The starting design was a nanobody (VHH) modelled against small ribosomal subunit protein bS6.

Target sequence: MSFYESVFIVRQDVSLNDIDKIVDDFSKIIKDNNGAIVKKEYWGLRALAYKIGNHKKGHYYLLGLDTTPAVKQELERKMKLNENIIRFLTQKVDSISNEPSPILKNQSTENTPVIDVTAN

Starting nanobody: QVQLQESGGGLVQAGGSLRLSCTTSGFTSEIEIISWFRQAPGEEREFVGRITVGNGNTRYADSVKGRFTISRDNAKNTFYLQMNSLKTEDTAVYYCAALDSRTYNWYWGQGTQVTVSS

Folding the sequences together gives this model.
Amino acid sequence: MSFYESVFIVRQDVSLNDIDKIVDDFSKIIKDNNGAIVKKEYWGLRALAYKIGNHKKGHYYLLGLDTTPAVKQELERKMKLNENIIRFLTQKVDSISNEPSPILKNQSTENTPVIDVTAN
Amino acid sequence: QVQLQESGGGLVQAGGSLRLSCTTSGFTSEIEIISWFRQAPGEEREFVGRITVGNGNTRYADSVKGRFTISRDNAKNTFYLQMNSLKTEDTAVYYCAALDSRTYNWYWGQGTQVTVSS
């Protein structure tokens, strides 16, 4: 078994409840094959580096996985077949931090009008 | 409210055994995973092993596989790390950590020192 970080992007027009269902389906693939999900992070609705179809934004989601290469490949196959998944990238890592990802620590600047009220 | 408390650390000779305990309290939802980590001075914290609470499945780091075993008390609020055939490289502060099944937040104990002398 190895650790993986998998980032995937869900279409902008998918509801948060439906994103949760997608995440549950992907998690089940891992758990049913003696793997574990050790991190789940919703990174929010964010701009894409470039448009994908007519979408300028997507919902970014991170899963931290402890699983086998074969089960990781099956997860990726399911991601490819899901019409709501715009893009994904899965990387093998040596360890998965139990701390929130840095992007979440800085997330308030993207989704918060408050930054203008603090005005420095 | 959520608390993890490690105990059972100490000094042991190489080749010896030690059992660590992790007592959990204050969880309002189910624990998904209990993991053990260790950190030697000047090193990054490393994964030792985990137990998935719902099904009892375990996984161990290669460096400890066959020597360490994770188990659970029947009362289900205490988890153990049985460490056998200890090596000087096993010297570290050992932490237990718990993953909340609902929030997916990790909670950490304060650690217990294990010192393996030659």
């Amino acid at each position: 078994m190895s650790f993986y970080e998998s980032v995937f992007i869900v279409r902008q027009d998918v509801s948060l409840n439906d994103i949760d269902k997608i995440v549950d389906d992907f998690s089940k693939i891992i758990k049913d094959n003696n793997g574990a999900i050790v991190k789940k992070e919703y990174w929010g609705l964010r701009a894409l580096a470039y448009k994908i179809g007519n979408h300028k934004k997507g919902h970014y989601y991170l899963l931290g996985l402890d699983t086998t290469p074969a089960v990781k490949q099956e997860l990726e196959r399911k991601m490819k077949l899901n019409e709501n998944i715009i893009r994904f990238l899965t990387q093998k890592v040596d360890s998965i931090s139990n701390e929130p990802s840095p992007i979440l620590k800085n997330q308030s600047t993207e989704n918060t009008p408050v930054i203008d009220v603090t005005a420095n | 409210q959520v608390q993890l408390q490690e105990s059972g650390g100490g000094l042991v000779q190489a080749g010896g055994s030690l059992r660590l305990s992790c007592t959990t309290s204050g969880f309002t939802s189910e624990i998904e995973i209990i993991s053990w980590f260790r950190q030697a001075p000047g090193e990054e914290r490393e994964f030792v092993g985990r137990i998935t609470v719902g099904n009892g499945n375990t996984r161990y780091a290669d460096s400890v596989k066959g020597r360490f075993t994770i188990s659970r008390d029947n009362a289900k609020n205490t988890f153990y790390l049985q460490m056998n055939s200890l090596k000087t490289e096993d010297t570290a502060v050992y932490y237990c950590a718990a993953l909340d099944s609902r929030t997916y937040n990790w909670y950490w104990g304060q650690g217990t020192q294990v010192t393996v002398s030659s």

All structures and binding effects described here were computed, and none was measured in an experiment. Residues are numbered sequentially along each chain, without an antibody numbering scheme.

The nanobody's CDR3 lay along a target strand, with Leu99, Tyr104 and Trp106 covering the stretch from target Ile37 to Lys40. From CDR2, Arg50 and Arg59 both paired with target Asp66, and Asn57 reached target Asn34. Glu32 of CDR1 met Lys31 on a target helix, while framework residues Phe47 and Trp108 rested on target Phe3 and Asn98, respectively. This design was the first parent sequence, the best so far, from which mutants were made.

The first mutant was Arg59→Tyr. The arginine had formed a salt bridge with target Asp66, hydrogen-bonded to the backbone of target Met1, and lain against both residues and target Phe3. The predicted effect was strongly negative. No reliable pose emerged, perhaps because a neutral ring cannot supply the charge that complements an aspartate.

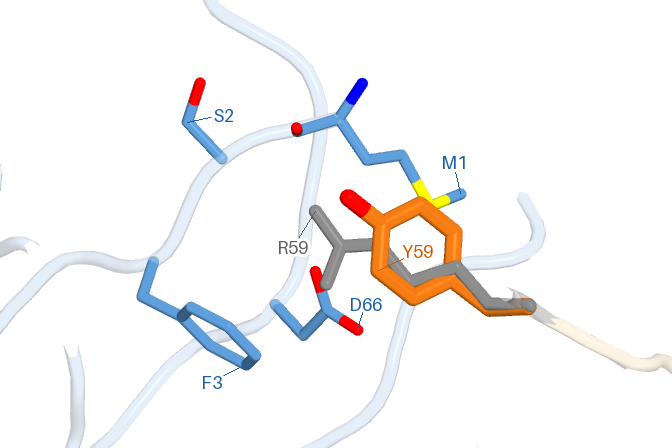
Arg59→Tyr overlaid on the parent pose, with the old side chain gray, the new one orange, and target Met1, Ser2, Phe3 and Asp66 blue. These views use one predicted model apiece and draw its polar contacts as dashes; the text goes by what most predictions agree on, which may be fewer bonds.

Arg59→Gly removed the same side chain from its place against target Met1, Phe3 and Asp66. This was predicted to weaken binding greatly. The nanobody could not be placed with confidence, which fitted the loss of both charge and packing surface.

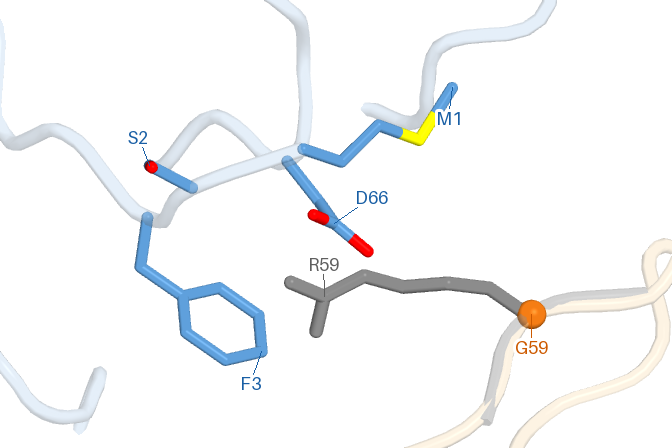
Arg59→Gly overlaid on the parent pose, beside target Met1, Ser2, Phe3 and Asp66.

Ile33→Leu + Thr52→Val changed a CDR1 residue that grazed target Ala36 to Val38 and a CDR2 residue with no consistent contact. Predicted binding was essentially unchanged, and the parent sequence stayed. Both new side chains only brushed the target, probably too lightly to matter. Binder Arg50 gained a hydrogen bond to the target backbone at Asn34, while Tyr104 lost its bond to target Ile37.

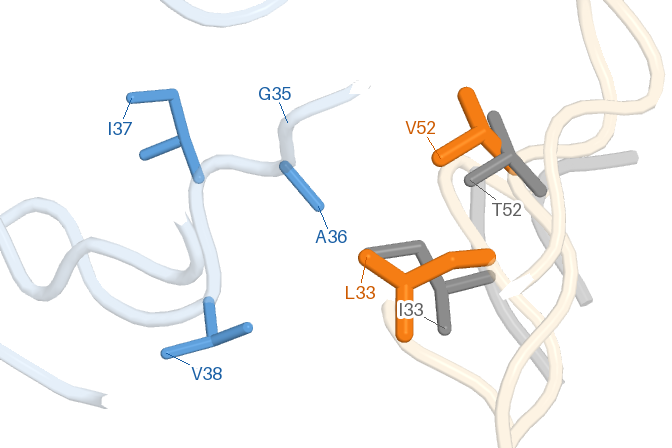
Ile33→Leu + Thr52→Val near target Gly35 to Val38.

In Arg50→Phe + Tyr104→Leu, the arginine had touched target Ala36 and paired with Asp66. The tyrosine had covered target Ile37 to Lys40 and hydrogen-bonded to the Ile37 backbone. The modelled interface deteriorated severely, leaving no dependable pose. Neither new side chain can make polar contacts, and either could have been responsible.

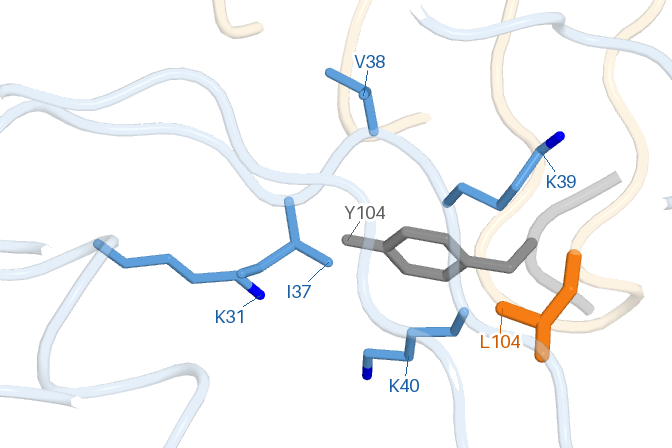
Tyr104→Leu overlaid on the parent pose, with target Lys31 and Ile37 to Lys40.

Tyr104→Ser altered only the residue covering target Ile37 to Lys40, keeping a hydroxyl on a much shorter side chain. It was expected to hurt binding badly. The placement became uncertain, suggesting that a hydroxyl was of little use without the ring's reach and broad face.

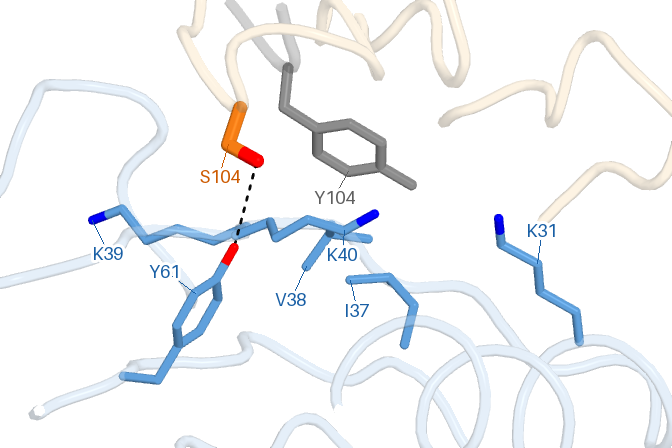
Tyr104→Ser with target Lys31, Ile37 to Lys40, and Tyr61.

Tyr104→Thr put a small, branched alcohol where the ring had lain on that target strand. The predicted effect was very negative, and no convincing pose was found. One methyl group more than serine apparently could not replace the aromatic surface.

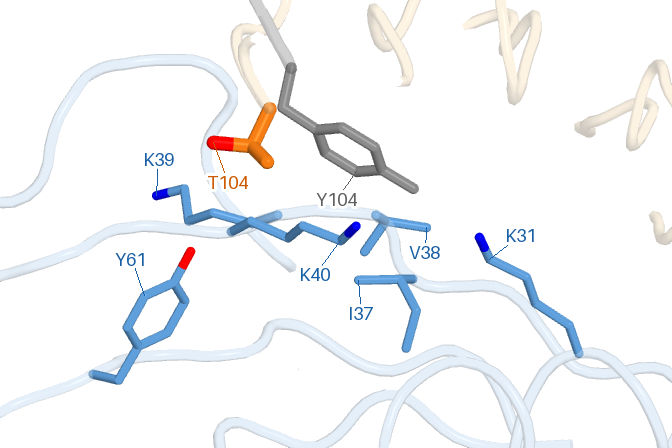
Tyr104→Thr with target Lys31, Ile37 to Lys40, and Tyr61.

Arg50→Tyr + Arg59→Val + Trp106→Tyr replaced both partners of target Asp66, along with a tryptophan that touched target Val38 and Asn98 and hydrogen-bonded to the Val38 backbone. Together they were predicted to impair binding severely. There was no trustworthy pose. Leaving the aspartate without either positive partner was a plausible cause, though the replacements were not separated.

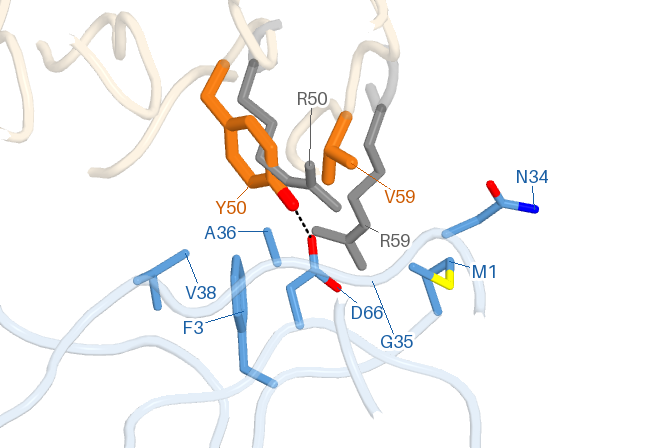
Arg50→Tyr + Arg59→Val among target residues including Met1, Phe3, Ala36 and Asp66.

Ile33→Leu + Asn57→Ser + Trp106→Tyr involved the isoleucine grazing the target strand, the asparagine bonded to target Asn34, and the tryptophan over target Val38 and Asn98. The modelled interface deteriorated. Leu33 still only skimmed the surface, while Ser57 and Tyr106 bonded to the target backbone at Asn34 and Val38, respectively. Tyr106 also touched target Asn98, but neither it nor Tyr104 sat snugly on target Val38. Poorer burial of that valine may have been the cost.

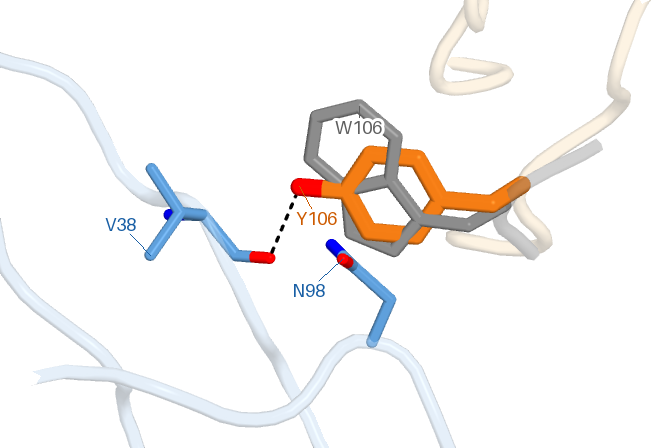
Trp106→Tyr beside target Val38 and Asn98.

Leu99→Trp + Tyr104→Glu changed two CDR3 residues that shared target Val38, with the tyrosine extending to Lys39 and Lys40. A large weakening of binding was predicted, with no settled pose. Any attraction between glutamate and those lysines seemed insufficient to offset the missing ring, crowding by tryptophan, or both.

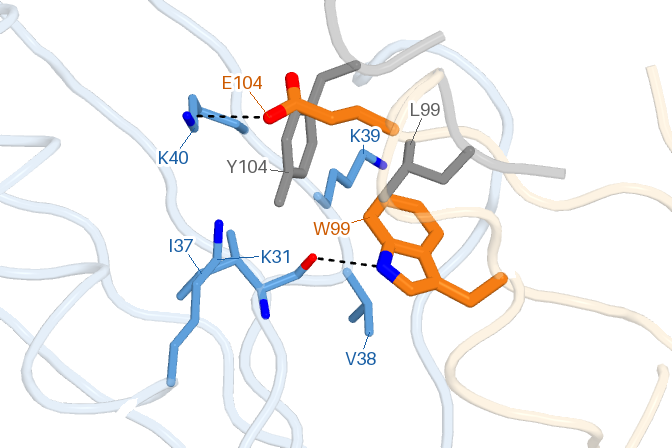
Leu99→Trp + Tyr104→Glu with target Lys31 and Ile37 to Lys40.

Glu32→Tyr replaced the CDR1 residue that formed a salt bridge with target Lys31. It was predicted to improve binding and became the parent sequence. Tyr32 lay against the lysine and hydrogen-bonded to the backbone of target Ile37, although Tyr104 lost its packing on target Val38. An exposed salt bridge is often worth little in water, so a ring that both packed and reached the backbone was probably a good trade.

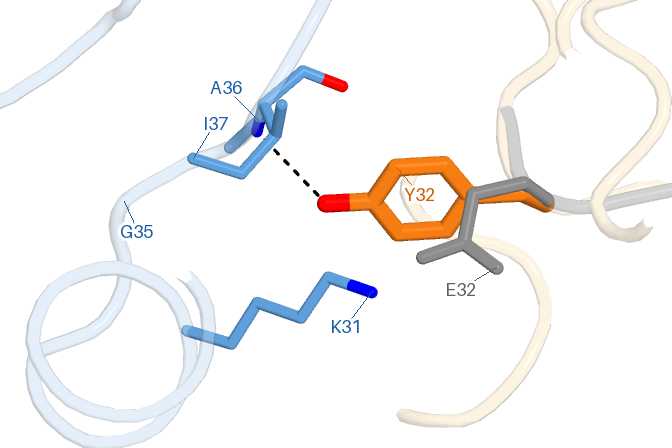
Glu32→Tyr with target Lys31, Gly35, Ala36 and Ile37.

Tyr32→Ile + Tyr104→Leu + Trp106→Ser exchanged three aromatic residues, each hydrogen-bonded to the target backbone at Ile37 or Val38. The predicted effect was sharply negative. No confident placement remained, consistent with losing much of the packing surface, but each replacement's share was unknown.

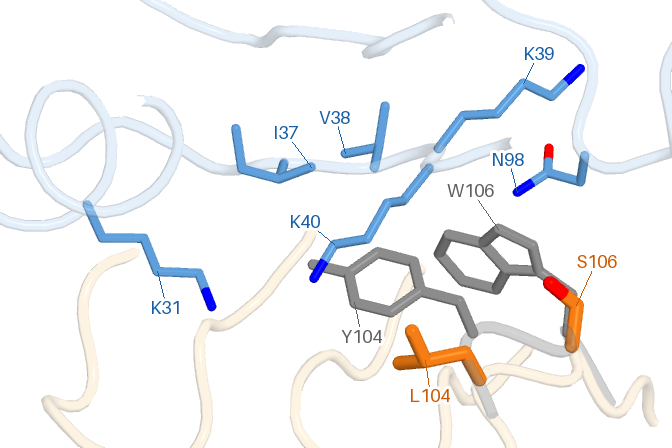
Tyr104→Leu + Trp106→Ser overlaid on the parent pose, with target Lys31, Ile37 to Lys40, and Asn98.

Ile33→Leu + Asn57→Val revisited the light contact with target Ala36 to Val38 and the hydrogen bond to target Asn34. The pair was expected to help binding and was carried forward. Leu33 now rested on target Ala36, and Val57 on target Asn34. Added nonpolar packing was a likely reason. Leu33 had already appeared in an unchanged mutant and a poorer one, and Val57 was never tried alone, so the credit belonged to the combination.

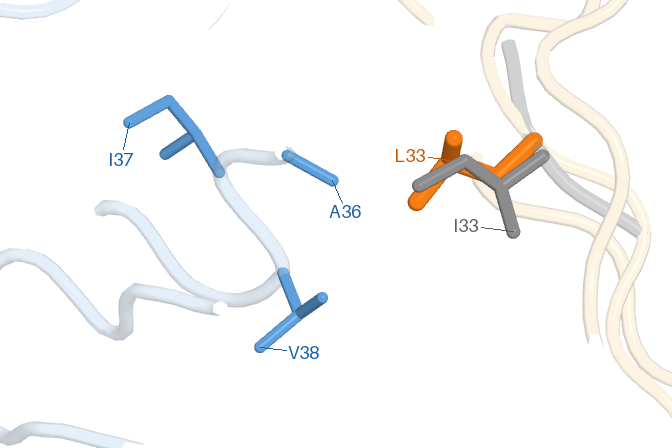
Ile33→Leu beside target Ala36, Ile37 and Val38.

Thr103→Ser trimmed a methyl group from a CDR3 residue with no lasting target contact. The predicted effect was neutral, and the parent sequence was kept. Serine likewise made no regular contact, presumably leaving little to gain or lose.

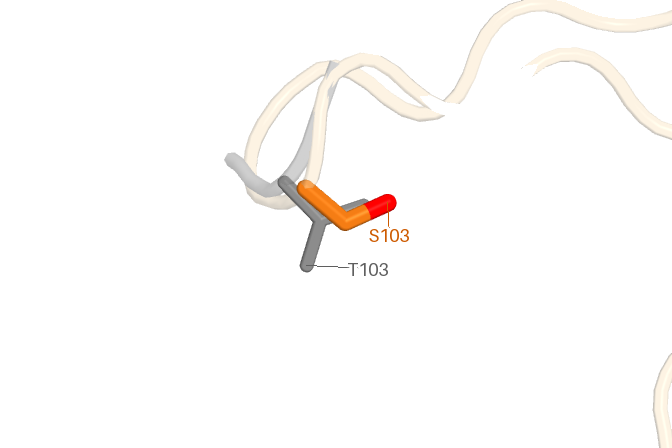
Thr103→Ser, with no target residue near enough to draw.

Arg50→His + Leu99→Ala shortened the arginine on target Ala36 and Asp66 and the leucine on target Val38. This mutant was predicted to impair binding greatly. His50 still touched the aspartate but offered a hydrogen bond in place of the salt bridge. Ala99 fell short of the target, and Tyr104 lost its bond to the backbone of target Ile37. Lost charge pairing and a gap over the valine could both have contributed.

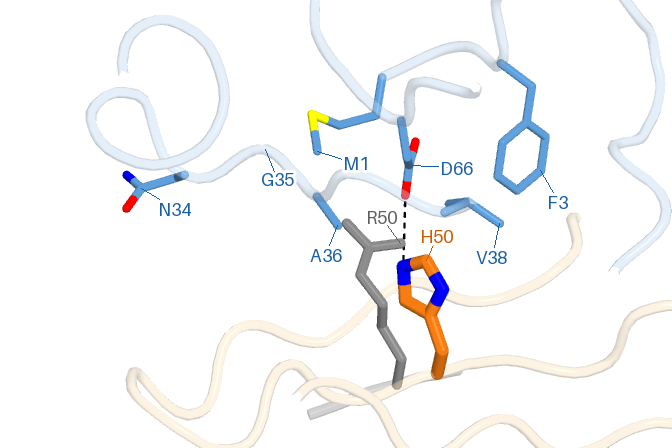
Arg50→His among target residues including Asn34, Ala36 and Asp66.

Glu30→Ser + Ala98→Gly + Asn105→Gly changed one CDR1 and two CDR3 residues, none in steady contact with the target. The set was predicted to strengthen binding and became the parent sequence. The new residues also stayed off the interface. Tyr104 regained its packing on target Val38, while Tyr104 and Trp106 lost their hydrogen bonds to the target backbone. The glycines may have let CDR3 settle differently, but the contacts did not clearly explain the gain.

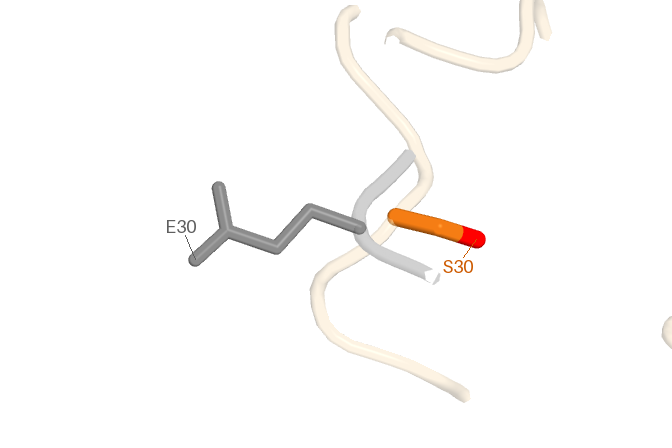
Glu30→Ser, with no target residue within drawing distance.

Leu99→Phe enlarged the CDR3 side chain resting on target Val38. The modelled interface deteriorated sharply. Phe99 kept that contact, but Tyr104 lost its packing on target Ile37, Val38 and Lys39. A new hydrogen bond from Tyr104 to target Lys40 and a contact between Tyr32 and target Ala36 did not compensate. The bulkier ring probably pushed Tyr104 off the strand.

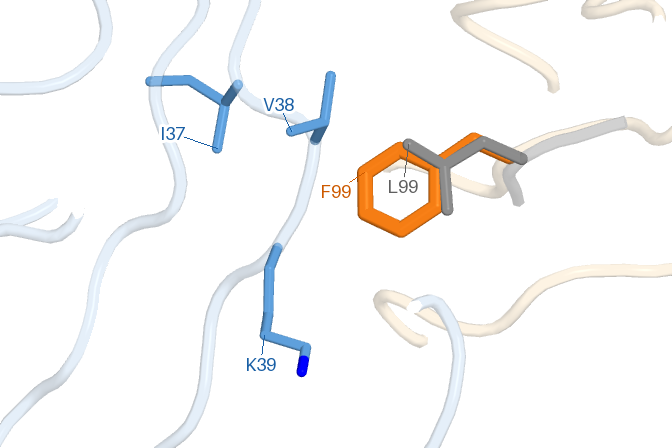
Leu99→Phe beside target Ile37, Val38 and Lys39.

Tyr32→Ser + Leu33→Arg + Arg59→Leu replaced the ring on target Lys31, a leucine by now only grazing target Ala36, and the arginine on target Met1, Phe3 and Asp66. It was expected to hurt binding severely, and gave no reliable pose. The earlier single replacements of Arg59 suggested that its loss could have sufficed, though the other two changes may have added to it.

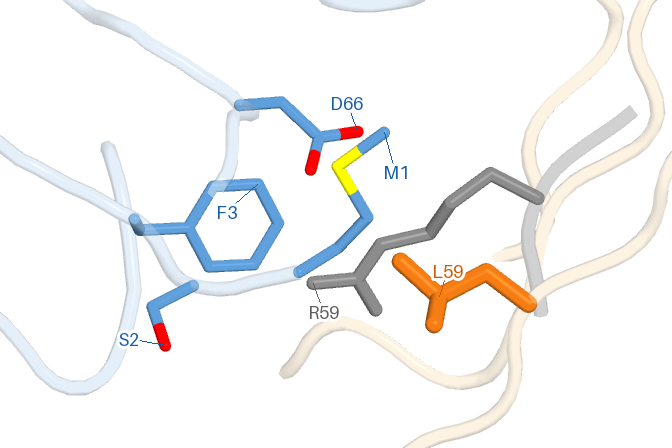
Arg59→Leu with target Met1, Ser2, Phe3 and Asp66.

Arg59→Asn + Trp106→Lys changed that same partner of target Asp66 and the tryptophan lying on target Asn98. The predicted effect was negative. Asn59 touched target Met1 and hydrogen-bonded to Asp66, and Lys106 bonded to target Asn98. Target Val38 gained packing from Leu33 but lost it from Tyr104. The new hydrogen bonds seemed to preserve a pose without repaying the lost salt bridge and packing.

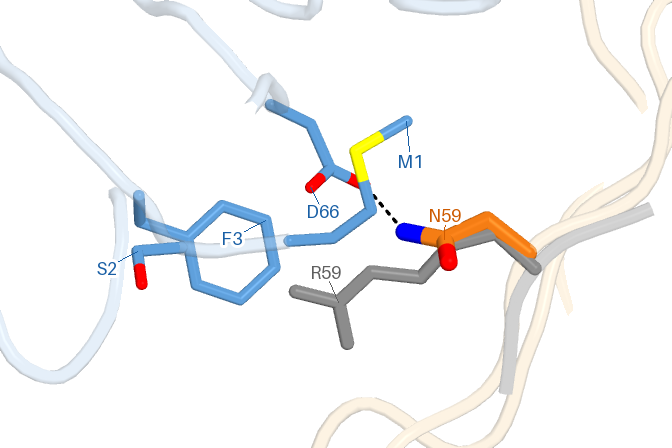
Arg59→Asn with target Met1, Ser2, Phe3 and Asp66.

The best design overall carried Glu30→Ser + Glu32→Tyr + Ile33→Leu + Asn57→Val + Ala98→Gly + Asn105→Gly. Together these were predicted to improve binding greatly over the start, and the interface was modelled with confidence.

Final nanobody: QVQLQESGGGLVQAGGSLRLSCTTSGFTSSIYLISWFRQAPGEEREFVGRITVGNGVTRYADSVKGRFTISRDNAKNTFYLQMNSLKTEDTAVYYCAGLDSRTYGWYWGQGTQVTVSS

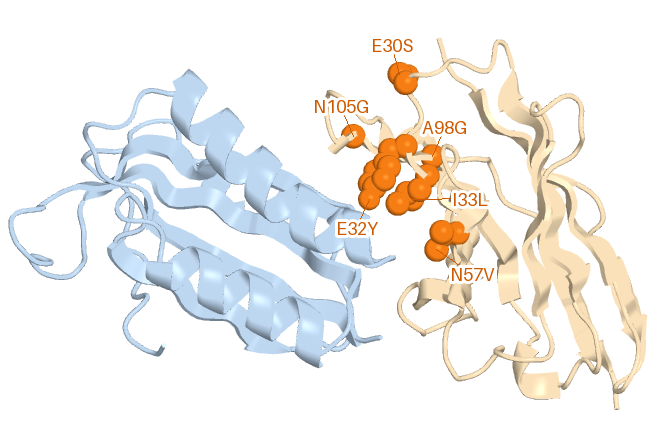
The final complex, with the target pale blue, the binder pale orange, and side chains that differ from the start as orange spheres.

The predictions favored a binder that met target Asp66 with long, positive side chains and covered the target strand from Ile37 to Lys40 with aromatic and nonpolar ones. Single replacements gave the clearest support to binder Arg59, to the ring of Tyr104, to leucine over the bulkier phenylalanine at 99, and to tyrosine over glutamate at 32, facing target Lys31. Support for keeping Arg50 and Trp106 came only from combined replacements, as did that for nonpolar Leu33 and Val57 and for small residues at binder positions 30, 98 and 105.

The predictions disfavored neutralizing the arginines, putting small or acidic side chains at binder position 104, and crowding position 99. Hydrogen bonds alone were a poor guide, since modelled binding sometimes improved as they were lost and sometimes fell when they took the place of packing or a salt bridge.